The binder, an antibody Fv, covered a surface of the LPD29 domain-containing protein from Pokkaliibacter made up of a partly hydrophobic helix face, a serine-rich stretch and a patch of lysines and arginines. VH lay across the first two, and VL met the third.

Target: MNSLSPSTLSLMQNFHAEVRRLRDAAAYRHLHRSGSSDLYSSKLAAKNIRATLKHTFPAETFSVRMNGFIAITIRWESELSSNEVEACIAPFQMRAEQGNKSTPWQSVFGWVKTIALHREGCE

Starting design: VH: QVQLVQSGAEVKKPGASVKVSCKGSGYPFYLYGLHWVRQAPGQRLEWIGEILNTDGAPKYNQKFKGRVTLTVDISASTAYMELSSLRSEDTAVYYCARIRINSPDNIWGQGTLVTVSS VL: DVVMTQSPLSLPVTPGEPASISCRSSQSLLDEEGDNDLNWYLQKPGQSPQLLIYGASKRASGVPDRFSGSGSGTDFTLKISRVEAEDVGVYYCMQLSQKPYTFGQGTKVEIK

The two are predicted to dock like this:
Amino acid sequence: MNSLSPSTLSLMQNFHAEVRRLRDAAAYRHLHRSGSSDLYSSKLAAKNIRATLKHTFPAETFSVRMNGFIAITIRWESELSSNEVEACIAPFQMRAEQGNKSTPWQSVFGWVKTIALHREGCE
Amino acid sequence: QVQLVQSGAEVKKPGASVKVSCKGSGYPFYLYGLHWVRQAPGQRLEWIGEILNTDGAPKYNQKFKGRVTLTVDISASTAYMELSSLRSEDTAVYYCARIRINSPDNIWGQGTLVTVSS
Amino acid sequence: DVVMTQSPLSLPVTPGEPASISCRSSQSLLDEEGDNDLNWYLQKPGQSPQLLIYGASKRASGVPDRFSGSGSGTDFTLKISRVEAEDVGVYYCMQLSQKPYTFGQGTKVEIK
């Protein structure tokens, strides 16, 4: 594999182009974009998870809290399944990819390692 | 070893422009961003702006907007700061830096002295 | 812009004695998670700034434990428990709460 190959430069350019697309996307105008000092930030991810949940499930109430520096707990009390909530916030969560901590999404909107989901009060 | 290495000192006349380079090594440059900061002799440090190496998007301190341009060349792992319409008050050491909020991640270039003299 | 005000601006010290530097911001530096977005730097003569303290109170890697930071909101303090000759230089606080990011005036620490 050539680190200076045209294919390596193309991967960098594709990352670059996707970041630009996400930053400009009208579909995500409800989300906060990172600056140089908070790229991949877990605090930014928490803020954007709150915004995503409010946008996607506007009738619902969620608690989104950080547990330490890179973990988030989400709590809610409705019939929404954990699968529905997880699907909504999946882009923020760390993927099991070697040597790469981030996707373009995560650079722009934030990253977390762990998301714990707690559906409360099933009565 | 993560490093930021800047271009050498510059002497300019009033009204000219200067372009300072900042080359990053030892890390995947295109995944991060950079800040630019200056320090006039005997004065405090002053934030000029930032650029995201991830897509080339800059943000500027309004004080410098219209005179400063921040760019990146991802293939060369190099960021640039260009300051136009130079005045004697622009005489300063210019730094590039990788800085994260609430983090020990903090890397500074060695500084570039820009002297503006009539 | 958030105004950062340091005192004193000049601090001559005797080696082995403590030193204390104050930094005040015109607005609170607390973020939504309760962290203070305040860094302390030392700029030794002829060098780039060196991070000492981040998050108001956390020492950066390799910084001796004689350096400590404290404070919250608008009032912050850097303390050096026993000043050494290598500690001379200008100390700056920097806020990272709001852009444009801003620095204090600097406190010049020198051996008397």

All structures and binding effects described here, however plausible, were predictions and not measurements. Numbering is sequential along each chain. Binder residues are marked VH or VL, and unmarked residues belong to the target. Each step mutated the incumbent, the best design so far.

## Step 1: VH 52

Next to the starting design, the variant with L to Q at VH position 52 was predicted to bind far worse. This CDR-H2 leucine had rested against G35, S36 and L39. Glutamine yielded no reliable model of the complex, perhaps because burying its polar amide there was costly.

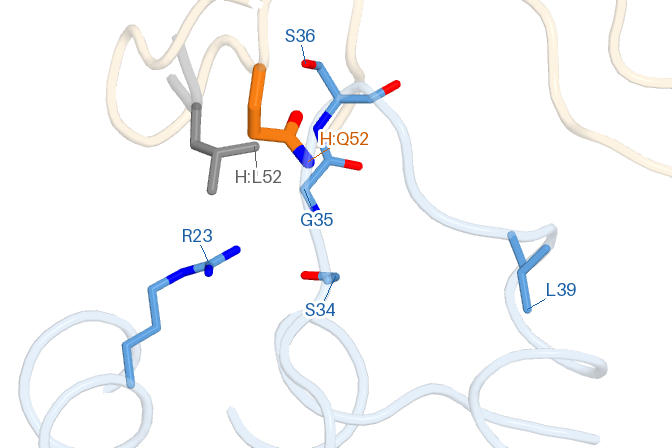
L to Q at VH position 52 near G35, S36 and L39, with the old side chain gray, the new one orange and target residues blue. The close-ups each come from a single predicted structure, whose polar contacts are dashed; the text counts only contacts that most of the models share.

## Step 2: VH 31

With L to E at VH position 31, predicted affinity decreased. The CDR-H1 backbone kept its hydrogen bond to Y40, but packing against F15 disappeared, as did the hydrophobic contacts of VH T54. A carboxylate was probably a poor neighbour for the F15 ring.

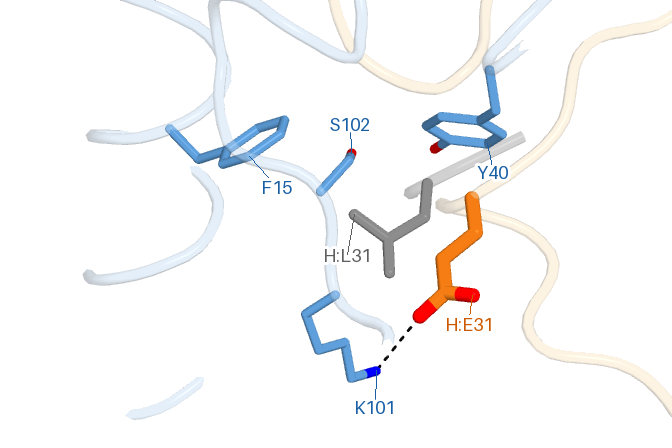
L to E at VH position 31, near F15 and Y40.

## Step 3: VH 55, 100, 101 and VL 101

For D to W at VH position 55, R to V at VH 100, I to Y at VH 101 and Y to N at VL 101, the computed result was much weaker binding. VH D55 had formed a salt bridge with R23, VH R100 and VH I101 had hydrogen-bonded to the backbones of L39 and S37, and VL Y101 had grazed S37. The variant could not be placed reliably, and no single mutation could be blamed.

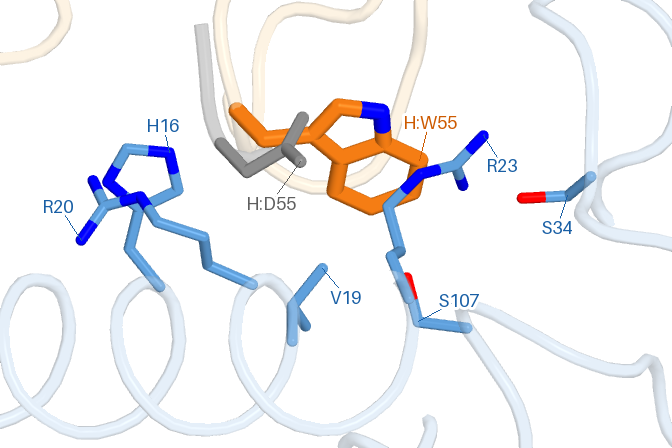
D to W at VH position 55, near H16, V19, R20 and R23.

## Step 4: VL 101

Compared with the incumbent, the variant with Y to V at VL position 101 was predicted to bind about equally well, and it was not kept. The CDR-L3 tyrosine had only brushed S37 and valine made no lasting contact, so apparently little was at stake.

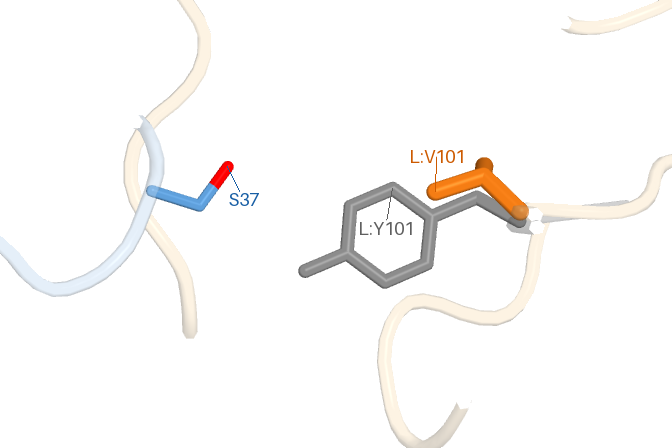
Y to V at VL position 101, near S37.

## Step 5: VH 56

Predicted affinity fell sharply with G to T at VH position 56. Glycine had scarcely reached H16, yet threonine left no dependable binding arrangement. CDR-H2 may have needed glycine's small size or backbone freedom.

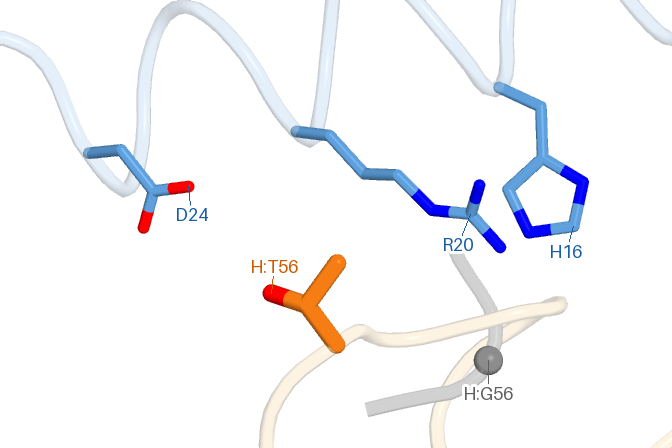
G to T at VH position 56, laid onto the earlier design's pose near H16, R20 and D24.

## Step 6: VH 54

Weaker binding was computed for T to A at VH position 54. Alanine preserved the backbone hydrogen bond to H16 but gave up threonine's packing against F15, V19 and L39. It was probably too short to fill this hydrophobic space.

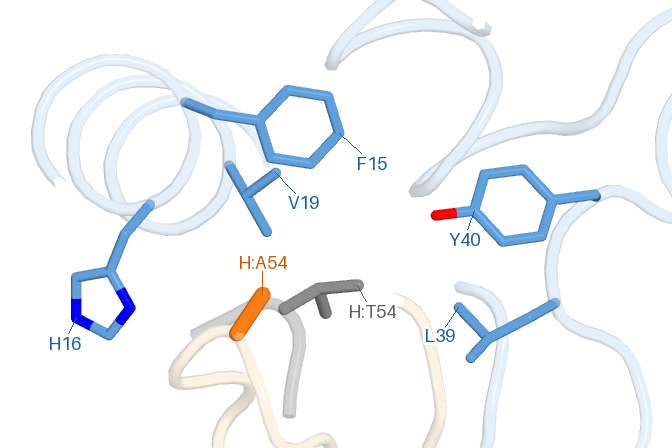
T to A at VH position 54, near F15, H16, V19 and L39.

## Step 7: VH 100

The variant with R to A at VH position 100 was predicted to bind worse than the incumbent. This CDR-H3 arginine had hydrogen-bonded to the L39 backbone, whereas alanine merely skimmed S37, L39 and Y40. CDR-H1 also lost backbone bonds to S36 and Y40, and new contacts elsewhere apparently did not compensate.

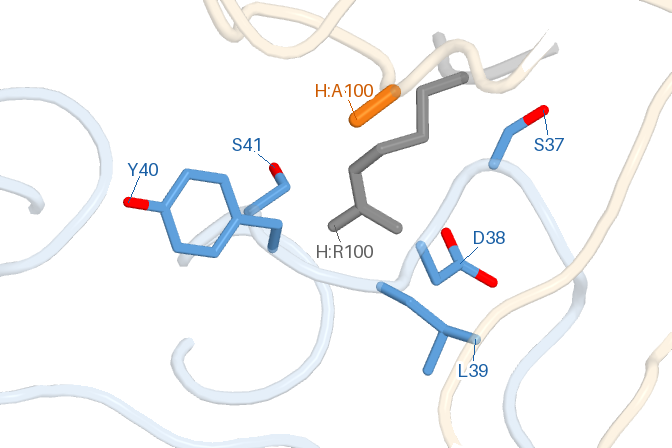
R to A at VH position 100, near S37, L39 and Y40.

## Step 8: VH 32, 50, 54 and VL 101

With Y to A at VH position 32, E to G at VH 50, T to V at VH 54 and Y to R at VL 101, modelled affinity decreased greatly. No trustworthy complex emerged. Both tyrosines had been marginal contacts, but VH E50 had hydrogen-bonded to S36 and VH T54 had packed against F15, V19 and L39. Disturbing those two may have mattered, though the effects could not be separated.

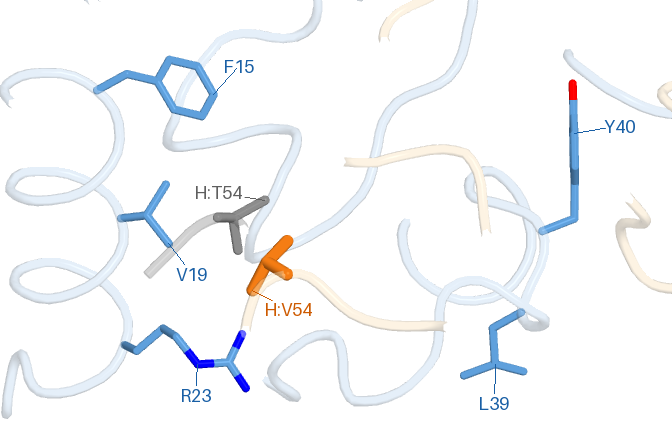
T to V at VH position 54, near F15, V19 and L39.

## Step 9: VL 35

For D to E at VL position 35, the calculation gave weaker binding. The CDR-L1 aspartate had lain against K43 in a salt bridge, while glutamate held no stable contact. The charge was unchanged, so the extra methylene probably misplaced the carboxylate.

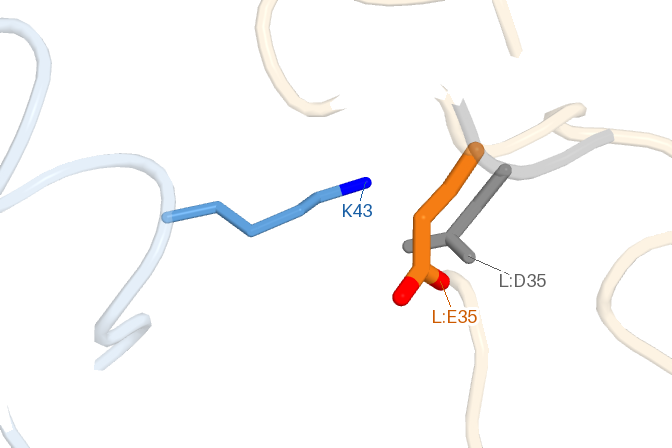
D to E at VL position 35, near K43.

## Step 10: VH 56

Next to the incumbent, the variant with G to R at VH position 56 was expected to bind worse. Where glycine had grazed H16, arginine brought a positive charge close to R20. Repulsion was plausible, but could not explain threonine's larger penalty. Together, the two mutations suggested a position ill suited to side chains, particularly those branched near the backbone.

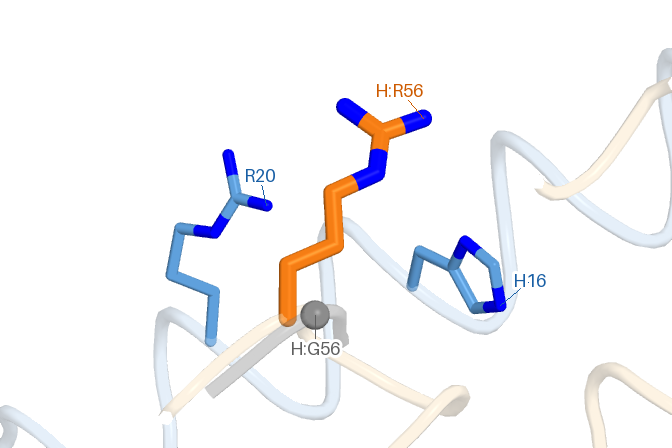
G to R at VH position 56, near H16 and R20.

## Step 11: VH 31, 34, 100 and VL 36

With L to H at VH position 31, L to F at VH 34, R to S at VH 100 and N to S at VL 36, predicted affinity increased. All four mutations were carried forward.

Unlike the earlier glutamate, VH H31 stayed against F15. It also reached K101 and exchanged the bond to Y40 for one to the S102 backbone, as suits a ring able both to pack and to hydrogen-bond. VH S100 traded arginine's bond to L39 for packing against Y40, which alanine had only skimmed. VH F34 retained the backbone bond to S36, and VL 36 had no persistent contact in either form. Nearby, VH P28 gained contacts with N100 and K101, while CDR-H2 lost some packing. Wider coverage may have helped, but no mutation could be credited alone.

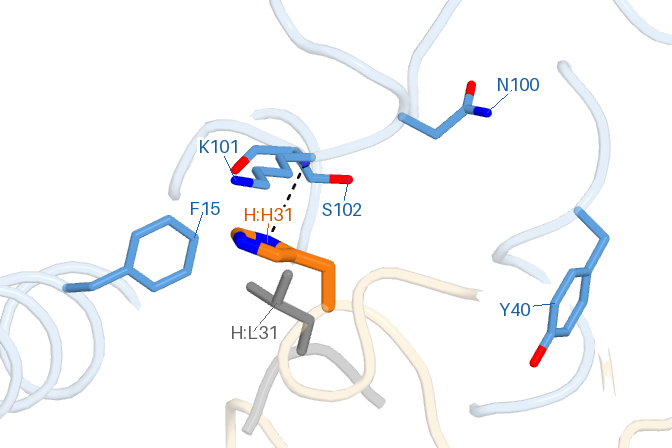
L to H at VH position 31, near F15, Y40, K101 and S102.

## Step 12: VH 103

Much weaker binding was computed for S to G at VH position 103. Serine had hydrogen-bonded to the Y40 backbone and nestled against Y40 and F69, which glycine hardly touched. Removing the side chain probably cost an anchor and loosened CDR-H3.

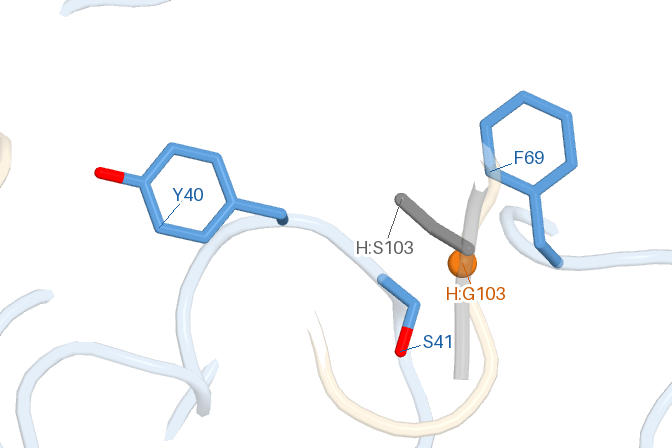
S to G at VH position 103, near Y40, S41 and F69.

## Step 13: VH 105

Against the incumbent, the variant with D to Y at VH position 105 was predicted to bind far worse. Aspartate had sat against Y40, and tyrosine gave no convincing placement on the target. The larger ring may have crowded this spot.

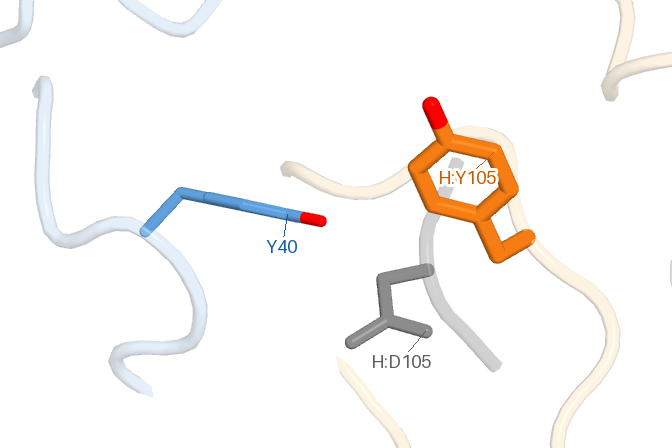
D to Y at VH position 105, near Y40.

## Step 14: VH 52

Modelled affinity increased with L to V at VH position 52, and this variant became the incumbent. Valine kept leucine's contacts with G35, S36 and L39, while VH T54 gained packing against S107 and VL E33 against K47. Taken with the glutamine result, this suggested that a compact, nonpolar side chain let the binder settle better.

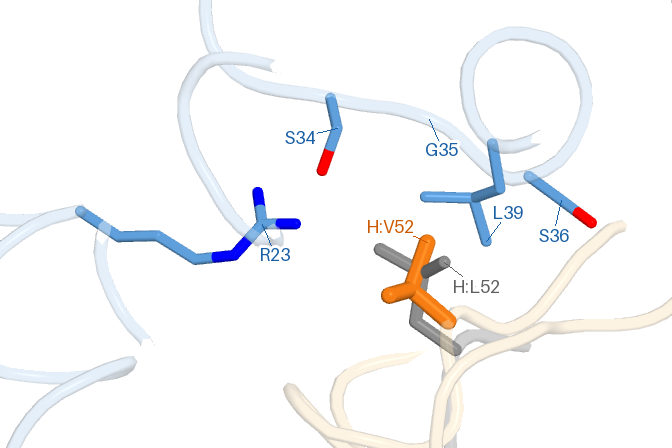
L to V at VH position 52, near G35, S36 and L39.

## Step 15: VH 32

For Y to F at VH position 32, the computed result was tighter binding, and the mutation was kept. The ring remained against L39 and Y40, and packing against N100 replaced a hydrogen bond to its backbone. CDR-H3 gained hydrogen bonds to Y40 and S41, although some other contacts lapsed. The hydroxyl's bond may not have repaid the cost of taking it out of water.

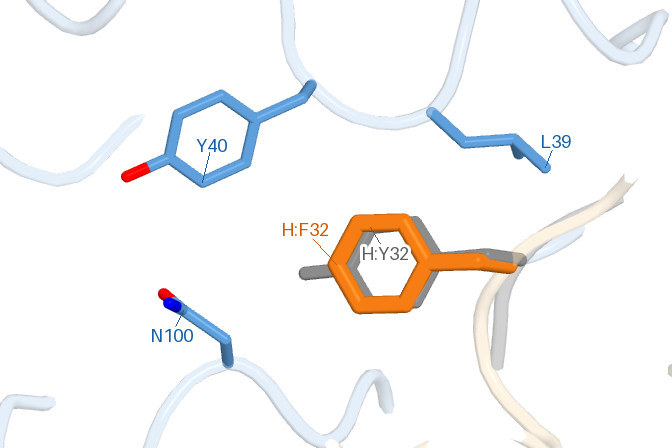
Y to F at VH position 32, near L39, Y40 and N100.

## Step 16: VL 54

Next to the incumbent, the variant with Y to N at VL position 54 was predicted to bind far worse. Both framework residues only brushed F69, so direct contacts did not explain the drop. VH H35 lost its hold on S37 and VH S100 its bond to Y40, suggesting that the tyrosine supported the interface indirectly.

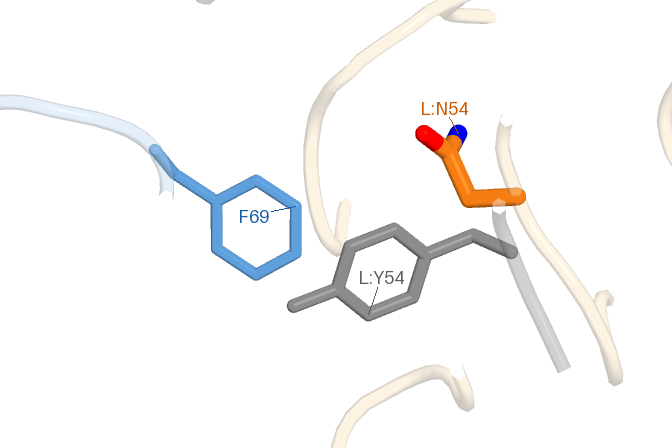
Y to N at VL position 54, near F69.

## What the predictions favored

The best design came from step 15 and was predicted to bind far better than the start. It carried VH H31, F32, F34, V52 and S100, together with VL S36.

Final design: VH: QVQLVQSGAEVKKPGASVKVSCKGSGYPFYHFGFHWVRQAPGQRLEWIGEIVNTDGAPKYNQKFKGRVTLTVDISASTAYMELSSLRSEDTAVYYCARISINSPDNIWGQGTLVTVSS VL: DVVMTQSPLSLPVTPGEPASISCRSSQSLLDEEGDSDLNWYLQKPGQSPQLLIYGASKRASGVPDRFSGSGSGTDFTLKISRVEAEDVGVYYCMQLSQKPYTFGQGTKVEIK

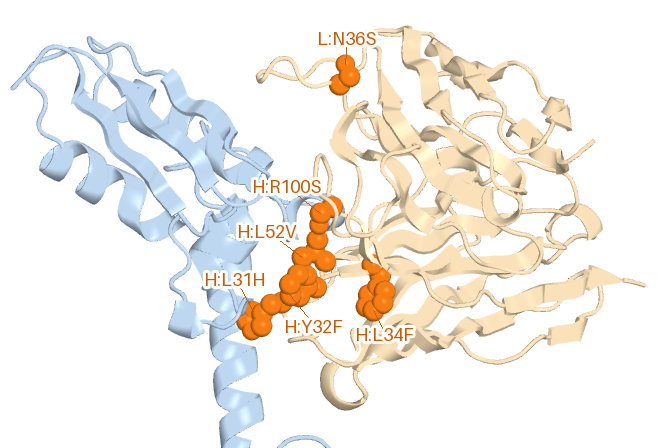
The final complex, with the target pale blue, the binder pale orange and side chains that differ from the start as orange spheres.

The predictions favored a compact hydrophobic residue at VH 52, phenylalanine at VH 32 against L39 and Y40, and side chains able to pack against F15 at VH 31 and 54, such as histidine and threonine respectively. Around Y40 they favored small polar residues, notably VH S103 and VH D105. The basic patch paired with acidic CDR-L1 residues, with aspartate preferred to glutamate at VL 35. VH G56 and VL Y54 were worth keeping despite little direct contact. The changes to avoid were a polar amide at VH 52, a negative charge at VH 31, a bulky ring at VH 105, and trimming VH 54, 100 or 103 down to alanine or glycine.